Burying a charged group costs energy, because it must give up the water around it. That is the problem posed by this site on an acyl carrier protein from Gordonia, where a run of acidic side chains sits among hydrophobic patches and a lysine. A binder has to cover this mixed surface while making up for the water it displaces.

The target sequence is: MEINKSDIRGILDKYGKLTVAAEEVSDDTDLFTVGLTSHATVNVMLGLEDLYDVEFPEEILKKSTFSSVNSLASALSTLVAAGV

The starting antibody Fv is: VH: QVQLQQSDAELVKPGASVKISCKASGYTSPLRSVHWVKQKPEQGLEWIGYIEPRIDEIKYNEKFKGKATLTADKSSSTAYMQLNSLTSEDSAVYFCKMGARSYWGQGTTLTVSS VL: DIVMTQSQKFMSTSLGNRVSVTCKASQNILSAVAWFQQKPGQSPKTLIYSASNRYSGVPDRFTGSGSGTDFTLTINNVQSEDLAEYFCQQVYDEPRTFGGGTKLEIK

Structure prediction before any mutation:
């Protein structure tokens, strides 16, 4: 399965409470500089888990994992691949 | 492999309450998110709600608020759904489903009869 | 609530044929759709998640496609064991609503 960054942006728009639309955020922009909070990160995590039917293991529940669209896509790709 | 074992079928009178259990085994120790689904004979499926023990979060379909109460016991890896003030409209098969890997319980048939 | 519409309640086909079960969401739900198979007297079985990803153990003749509002479950080379009812469910927002189901009959 390929990770669709448009879907990641959709989840960020729904739960991330970003100060700008996620479509305006580059793949490498630090999401915490555009409004992502620790609380919103939990909701983003749960939204992505539901979408991809994965669970983020505790060892990757850290700021760097949620810092950008690219870091989220990388983590999800690993989790989806491990699930097969 | 993960298995979700639900409690046995129930036959109850209108006005009573029932508590259906859903015990997870063969997975990880921590209980994951558990969803509850209602299916009446020859009808579709209705999502009742979920409980997510990792963050103590419970969400209900508004239609079932006041009817259903979801709880979980992490130490026994068991989720529960209590249904209150039962009427014949509550007669159905109730499924639990664990989100990750989408494991389904076998279903618990509830019959509400006077 | 997001309404999931399966416009065909019944479908009939022959062994080896290709059938498509459709599901339409009342709003954009990204790819947040799962597909389930339910055989008579059994619990549902998850076939597809994230619109197009098969669960392990699901035959590759089952494929999912679509995003946004229009979703399709396609069964290629239909087999006798595919006699079942098929449901879509959105997992984008609460309540996590299901489609009304499509019963597949094999001639």
């Amino acid at each position: 399965m390929e990770i669709n960054k448009s879907d990641i942006r959709g989840i960020l728009d729904k739960y991330g409470k970003l100060t700008v639309a996620a479509e305006e955020v580059s793949d490498d922009t630090d999401l915490f500089t555009v409004g992502l909070t620790s609380h919103a990160t939990v909701n983003v995590m749960l939204g992505l888990e539901d979408l991809y039917d994965v669970e983020f293991p505790e060892e990757i529940l850290k700021k760097s994992t949620f810092s950008s669209v690219n870091s989220l896509a990388s983590a999800l790709s690993t989790l989806v691949a491990a699930g097969v | 492999q993960v298995q979700l074992q639900q409690s046995d079928a129930e036959l109850v009178k209108p006005g009573a309450s029932v508590k259906i259990s859903c015990k997870a085994s063969g997975y990880t120790s921590p209980l994951r998110s558990v969803h509850w689904v209602k299916q009446k004979p020859e009808q579709g499926l209705e999502w009742i709600g979920y409980i997510e023990p990792r963050i103590d979060e419970i969400k209900y379909n508004e239609k079932f608020k006041g009817k259903a109460t979801l709880t979980a016991d992490k130490s026994s890896s068991t989720a529960y759904m209590q249904l209150n003030s039962l009427t014949s409209e509550d007669s159905a098969v109730y499924f639990c489903k664990m989100g990750a890997r989408s494991y389904w319980g076998q279903g618990t048939t509830l019959t509400v009869s006077s | 609530d997001i309404v999931m519409t399966q416009s065909q309640k019944f479908m009939s086909t022959s062994l080896g044929n290709r059938v498509s079960v459709t599901c339409k969401a009342s709003q954009n739900i990204l790819s947040a759709v799962a597909w389930f198979q339910q055989k008579p007297g059994q619990s549902p079985k998850t076939l597809i998640y994230s619109a197009s990803n098969r669960y392990s153990g699901v035959p590759d003749r089952f494929t999912g496609s679509g995003s946004g509002t229009d979703f399709t479950l396609t069964i290629n080379n239909v087999q006798s064991e595919d006699l079942a009812e098929y449901f879509c469910q959105q997992v984008y927002d609460e309540p996590r609503t299901f489609g009304g189901g499509t019963k597949l009959e094999i001639k």

Residues are numbered sequentially along each chain, not by an antibody numbering scheme. All structures and outcomes here are computed, and none has been checked by experiment.

In the starting model, the heavy chain reaches the target's Val42, Glu49, Asp53 and Glu55, while the light chain covers the target helix from Asp7 to Lys14, along with Asp50 and Tyr52. Each mutant is made from the best design so far and compared with it.

Light-chain S31Y replaces a CDR-L1 serine that hydrogen bonds to the target's Asp7. The mutant is predicted to bind much more weakly and is dropped. Its placement on the target is too uncertain to read contacts from, though a large ring may simply not fit where the small serine sat.

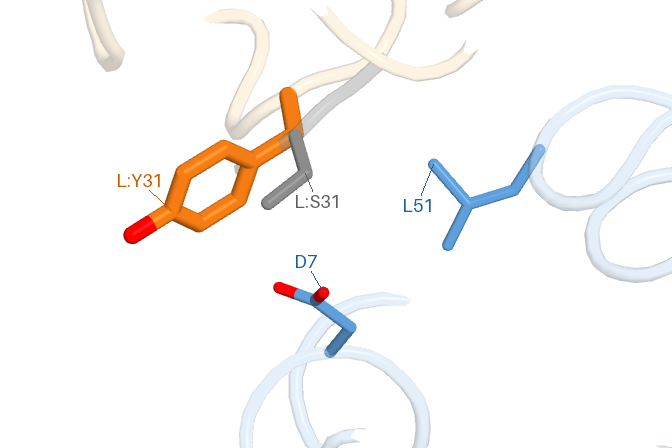
Light-chain S31Y near the target's Asp7 and Leu51, with the old side chain in gray, the new one in orange and target residues in blue. These views use one predicted model apiece and draw its polar contacts as dashes; a bond that most other predictions lack is treated as absent in the text.

In CDR-H2, heavy-chain I55F changes an isoleucine that rests against the target's Val42. The predicted effect is neutral, so isoleucine stays. The phenylalanine touches both Val42 and Met45, and heavy-chain Arg32 gains a salt bridge to the target's Glu49, but more contacts need not make a better interface.

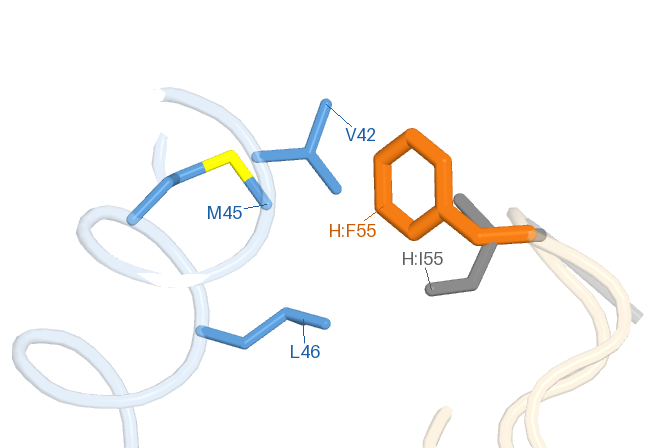
Heavy-chain I55F with the target's Val42, Met45 and Leu46.

Heavy-chain R54Q/light-chain Y55W changes an arginine that forms a salt bridge with the target's Glu49 and a tyrosine that grazes its Asp53. The modelled interface deteriorates, and neither substitution is kept. The tryptophan lies against Asp53, while the glutamine makes no lasting contact. The lost charge pair is a plausible cause, but this mutant cannot separate the two changes.

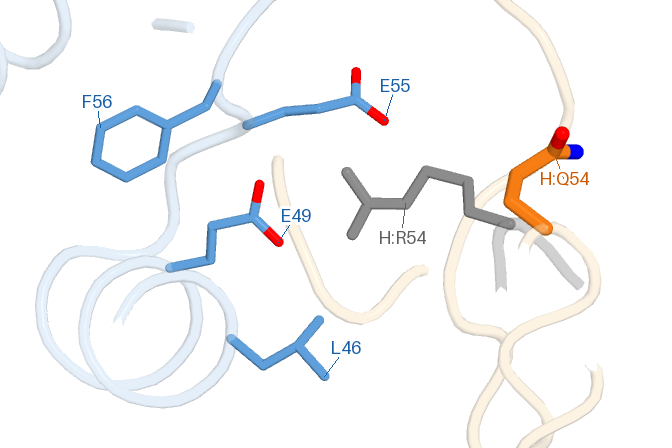
Heavy-chain R54Q with the target's Leu46, Glu49, Glu55 and Phe56.

Heavy-chain Arg32, in CDR-H1, lies along the target's Glu55 and pairs with its charge. With R32K, predicted binding is essentially unchanged, and the arginine remains. Lysine reproduces both contacts, suggesting that either long, positive side chain can serve here.

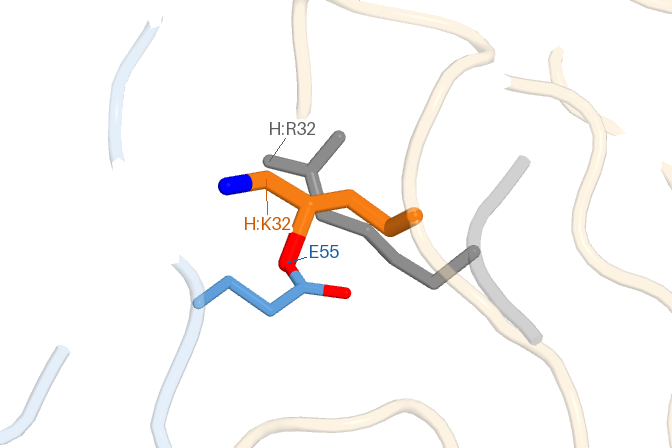
Heavy-chain R32K beside the target's Glu55.

Heavy-chain A100I/light-chain D93Y alters a CDR-H3 alanine that touches the target's Glu55 and a CDR-L3 aspartate salt-bridged to its Lys14. The modelled interface comes out about even, and the pair is set aside. Isoleucine still meets Glu55, but tyrosine only brushes Lys14. New contacts elsewhere, including packing against the target's Leu46 and Leu51, may offset the missing salt bridge.

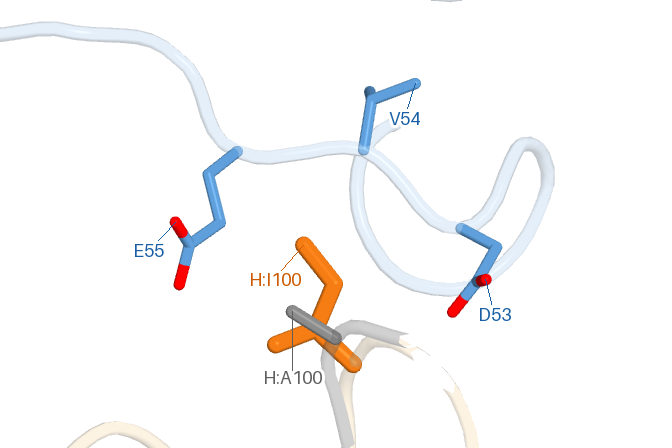
Heavy-chain A100I with the target's Asp53, Val54 and Glu55.

Heavy-chain I55H/light-chain Y55F revisits the isoleucine on the target's Val42 and the tyrosine at the edge of its Asp53. This mutant is predicted to bind about as tightly as the starting design, which stays in place. Histidine touches Val42 and Met45, and the antibody shifts, with heavy-chain Arg54 trading the target's Glu49 for Glu58. Having another carboxylate within reach may cushion the move.

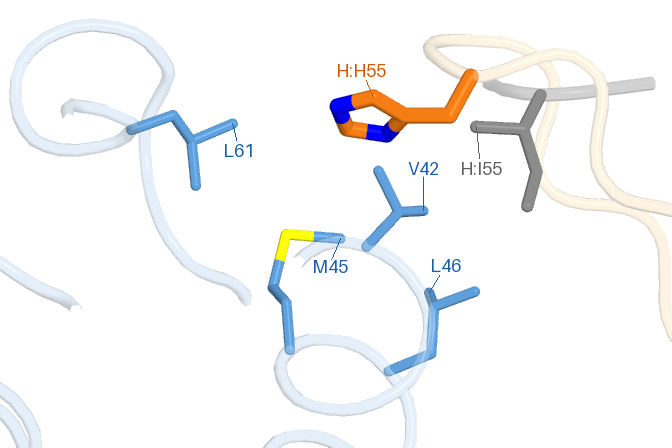
Heavy-chain I55H with the target's Val42, Met45, Leu46 and Leu61.

Light-chain Y55F on its own removes just the hydroxyl from the CDR-L2 tyrosine that skims the target's Asp53. The predicted effect is negligible, and the substitution is not adopted. Phenylalanine makes the same faint contact, so the hydroxyl appears to contribute little in this design.

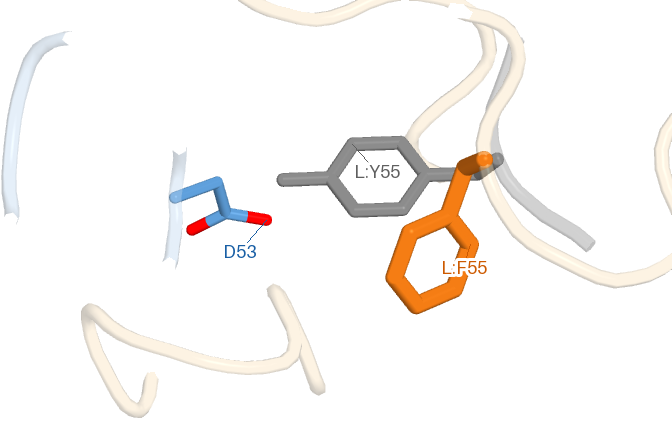
Light-chain Y55F beside the target's Asp53.

Heavy-chain R54N puts a short, neutral amide in place of the arginine paired with the target's Glu49. It is predicted to weaken binding and is discarded. The model yields no reliable arrangement of the complex. Still, both mutants that replace this arginine with an amide lose ground, which suggests that its charge, its reach or both matter.

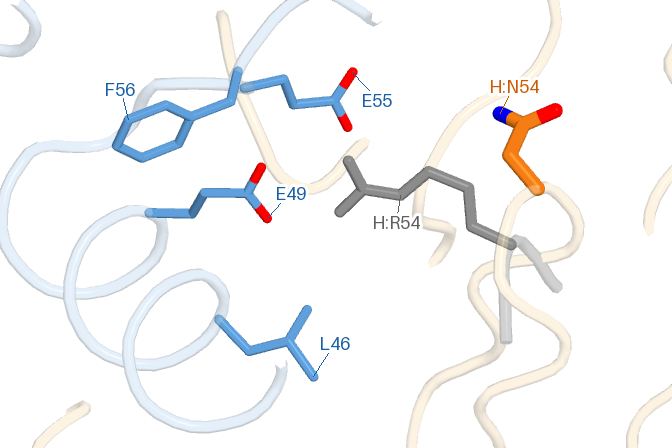
Heavy-chain R54N with the target's Leu46, Glu49, Glu55 and Phe56.

Light-chain Leu30 nestles against Gly10 and Ile11 on a target helix, and L30F makes it aromatic. The predicted effect is negative, so leucine stays. Here too the docking is uncertain. A glycine leaves a shallow hollow on a helix, and a rigid ring may fit it less well than leucine does.

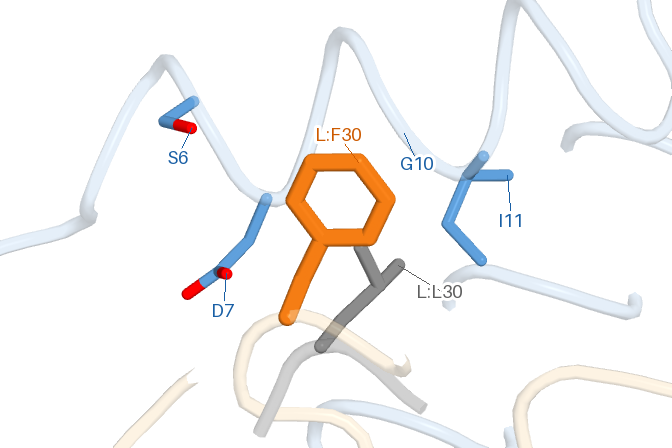
Light-chain L30F with the target's Ser6, Asp7, Gly10 and Ile11.

Heavy-chain E52D shortens, by one methylene, a CDR-H2 glutamate that has no persistent contact with the target. The mutant is predicted to bind more tightly and becomes the best design so far. The aspartate's own contacts do not explain this, since it sits near the target's Glu49 and Glu55, which should repel it.

Its neighbors do gain, however. Heavy-chain Arg54 hydrogen bonds to the backbone of the target's Phe56, and heavy-chain Ile55 and Ala100 pack against the target's Leu46 and Val54, respectively. The shorter side chain may let the surrounding loops settle closer.

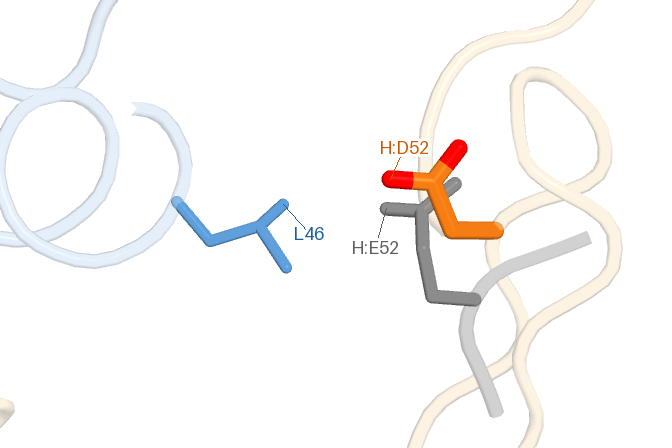
Heavy-chain E52D with the target's Leu46.

With E52D in place, light-chain Y49I changes a framework tyrosine that now lies against the target's Met1 and Tyr52. The modelled interface neither improves nor deteriorates, and the tyrosine is retained. Isoleucine keeps the contact with Tyr52 and touches Asp53 instead of Met1, so an aromatic ring seems optional.

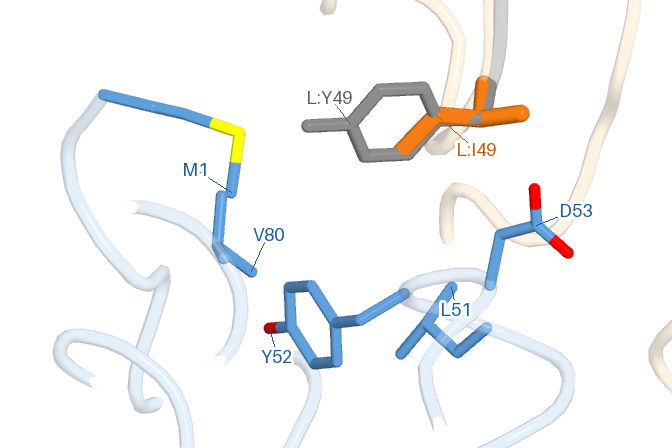
Light-chain Y49I with the target's Met1, Leu51, Tyr52, Asp53 and Val80.

Light-chain L30N swaps the leucine on the target's Gly10 and Ile11 for a polar residue of similar shape. The predicted effect is strongly negative, and the mutant is dropped. Asparagine only skims Ser6, Asp7 and Gly10, and light-chain Tyr92 loses its backbone hydrogen bond to the target's Lys14. Together with L30F, this suggests that the spot needs both a nonpolar surface and the right shape.

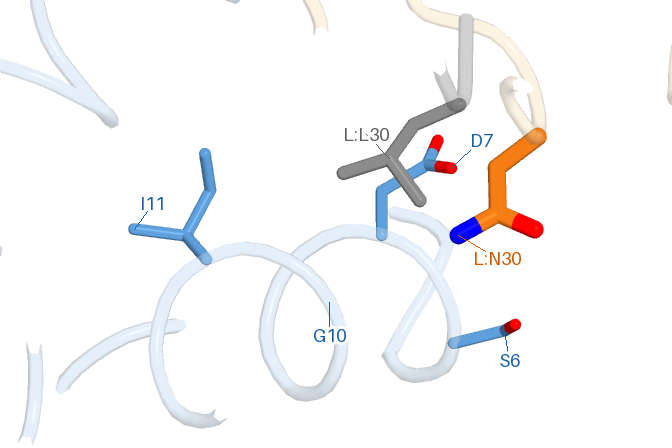
Light-chain L30N with the target's Ser6, Asp7, Gly10 and Ile11.

Heavy-chain S102T adds a methyl group to a CDR-H3 serine that hydrogen bonds to the target's Asp53. Predicted binding holds steady, and serine stays. Threonine makes only glancing contact with Asp53, so that hydrogen bond is probably a minor contributor.

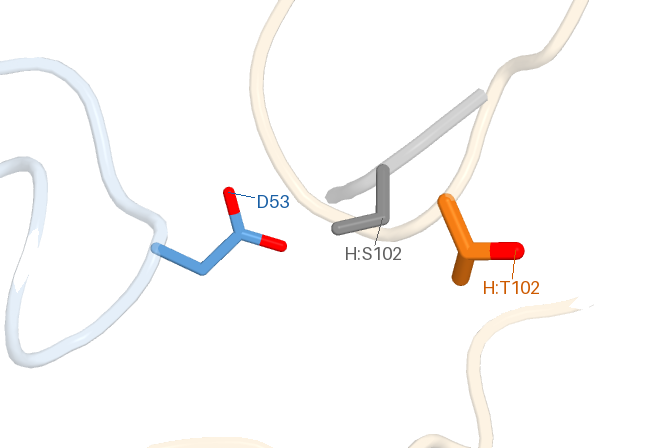
Heavy-chain S102T beside the target's Asp53.

Light-chain S31Y is now tried on the E52D background, where the serine still hydrogen bonds to the target's Asp7. It is predicted to weaken binding sharply and is not kept. The tyrosine itself looks well connected, touching the target's Met1 and Leu51 and hydrogen bonding to Asp7 and Tyr52. But light-chain Leu30 leaves Gly10 and Ile11 for Leu51. The ring seems to win its contacts by dislodging a more valuable neighbor.

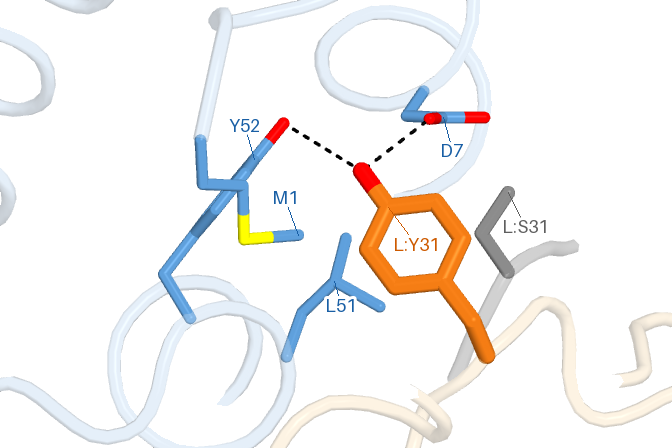
Light-chain S31Y with the target's Met1, Asp7, Leu51 and Tyr52.

Heavy-chain G99R places a long, charged side chain at a CDR-H3 glycine that scarcely reaches the target's Asp53. The modelled interface improves, and this becomes the best design so far. The arginine forms salt bridges with the target's Glu49 and Asp50 and packs against Val54, while the backbone of heavy-chain Ala100 hydrogen bonds to Asp53. Arginine probably suits the spot because it fills space that glycine left empty and brings positive charge to a cluster of carboxylates.

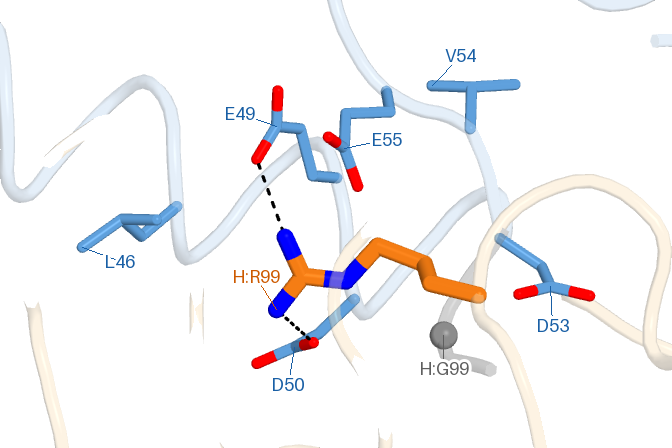
Heavy-chain G99R with the target's Leu46, Glu49, Asp50, Asp53, Val54 and Glu55.

On top of E52D/G99R, heavy-chain R101N/light-chain E94Q neutralizes an arginine that brushes the target's Asp53 and Val84 and a glutamate with no stable target contact. The pair is predicted to strengthen binding, and both substitutions are carried forward. Neither new residue does much directly: asparagine grazes Asp53, and glutamine still has no steady partner. Instead, heavy-chain Arg99 adds a salt bridge to the target's Glu55, and heavy-chain Ala100 makes a backbone-to-backbone hydrogen bond with Asp53 while losing contact with Val54. CDR-H3 may be better seated, but the credit cannot be assigned to either substitution.

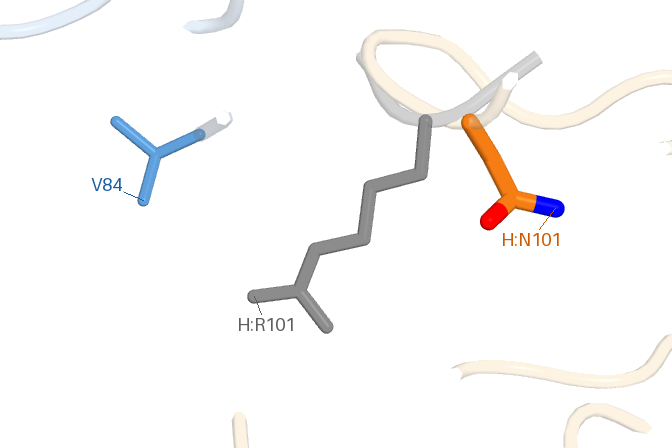
Heavy-chain R101N with the target's Val84.

The best design overall carries heavy-chain E52D/G99R/R101N and light-chain E94Q. It is predicted to bind much more tightly than the starting antibody, and its interface is modelled with confidence.

Its sequence is: VH: QVQLQQSDAELVKPGASVKISCKASGYTSPLRSVHWVKQKPEQGLEWIGYIDPRIDEIKYNEKFKGKATLTADKSSSTAYMQLNSLTSEDSAVYFCKMRANSYWGQGTTLTVSS VL: DIVMTQSQKFMSTSLGNRVSVTCKASQNILSAVAWFQQKPGQSPKTLIYSASNRYSGVPDRFTGSGSGTDFTLTINNVQSEDLAEYFCQQVYDQPRTFGGGTKLEIK

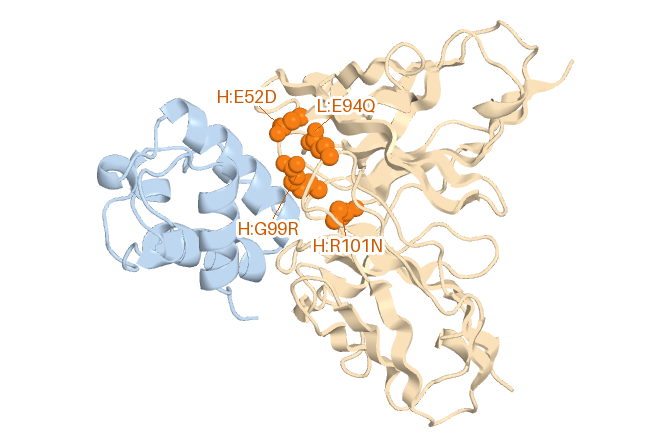
The whole final complex, with the target in pale blue, the antibody in pale orange and the side chains that differ from the start as orange spheres.

The predictions favor a binder that meets the target's acidic stretch with long, positive side chains. Heavy-chain Arg99 pairs with Glu49, Asp50 and Glu55, and heavy-chain Arg54 with Glu49, supported by heavy-chain Lys97 on Asp53 and light-chain Arg96 on Asp50. Placement seems to matter more than net charge, since the best design gives up a loosely engaged arginine at heavy-chain position 101 and prefers aspartate to glutamate at heavy-chain position 52.

On the target's first helix, the models favor leucine at light-chain position 30, against Gly10 and Ile11, and a small hydrogen-bonding serine at position 31, against Asp7. Heavy-chain positions 32, 55 and 102 and light-chain positions 49 and 55 look more forgiving. The changes to avoid, on these predictions, are a neutral amide at heavy-chain position 54, an aromatic or polar replacement for light-chain Leu30, and a bulky ring at light-chain position 31, however many contacts it appears to add.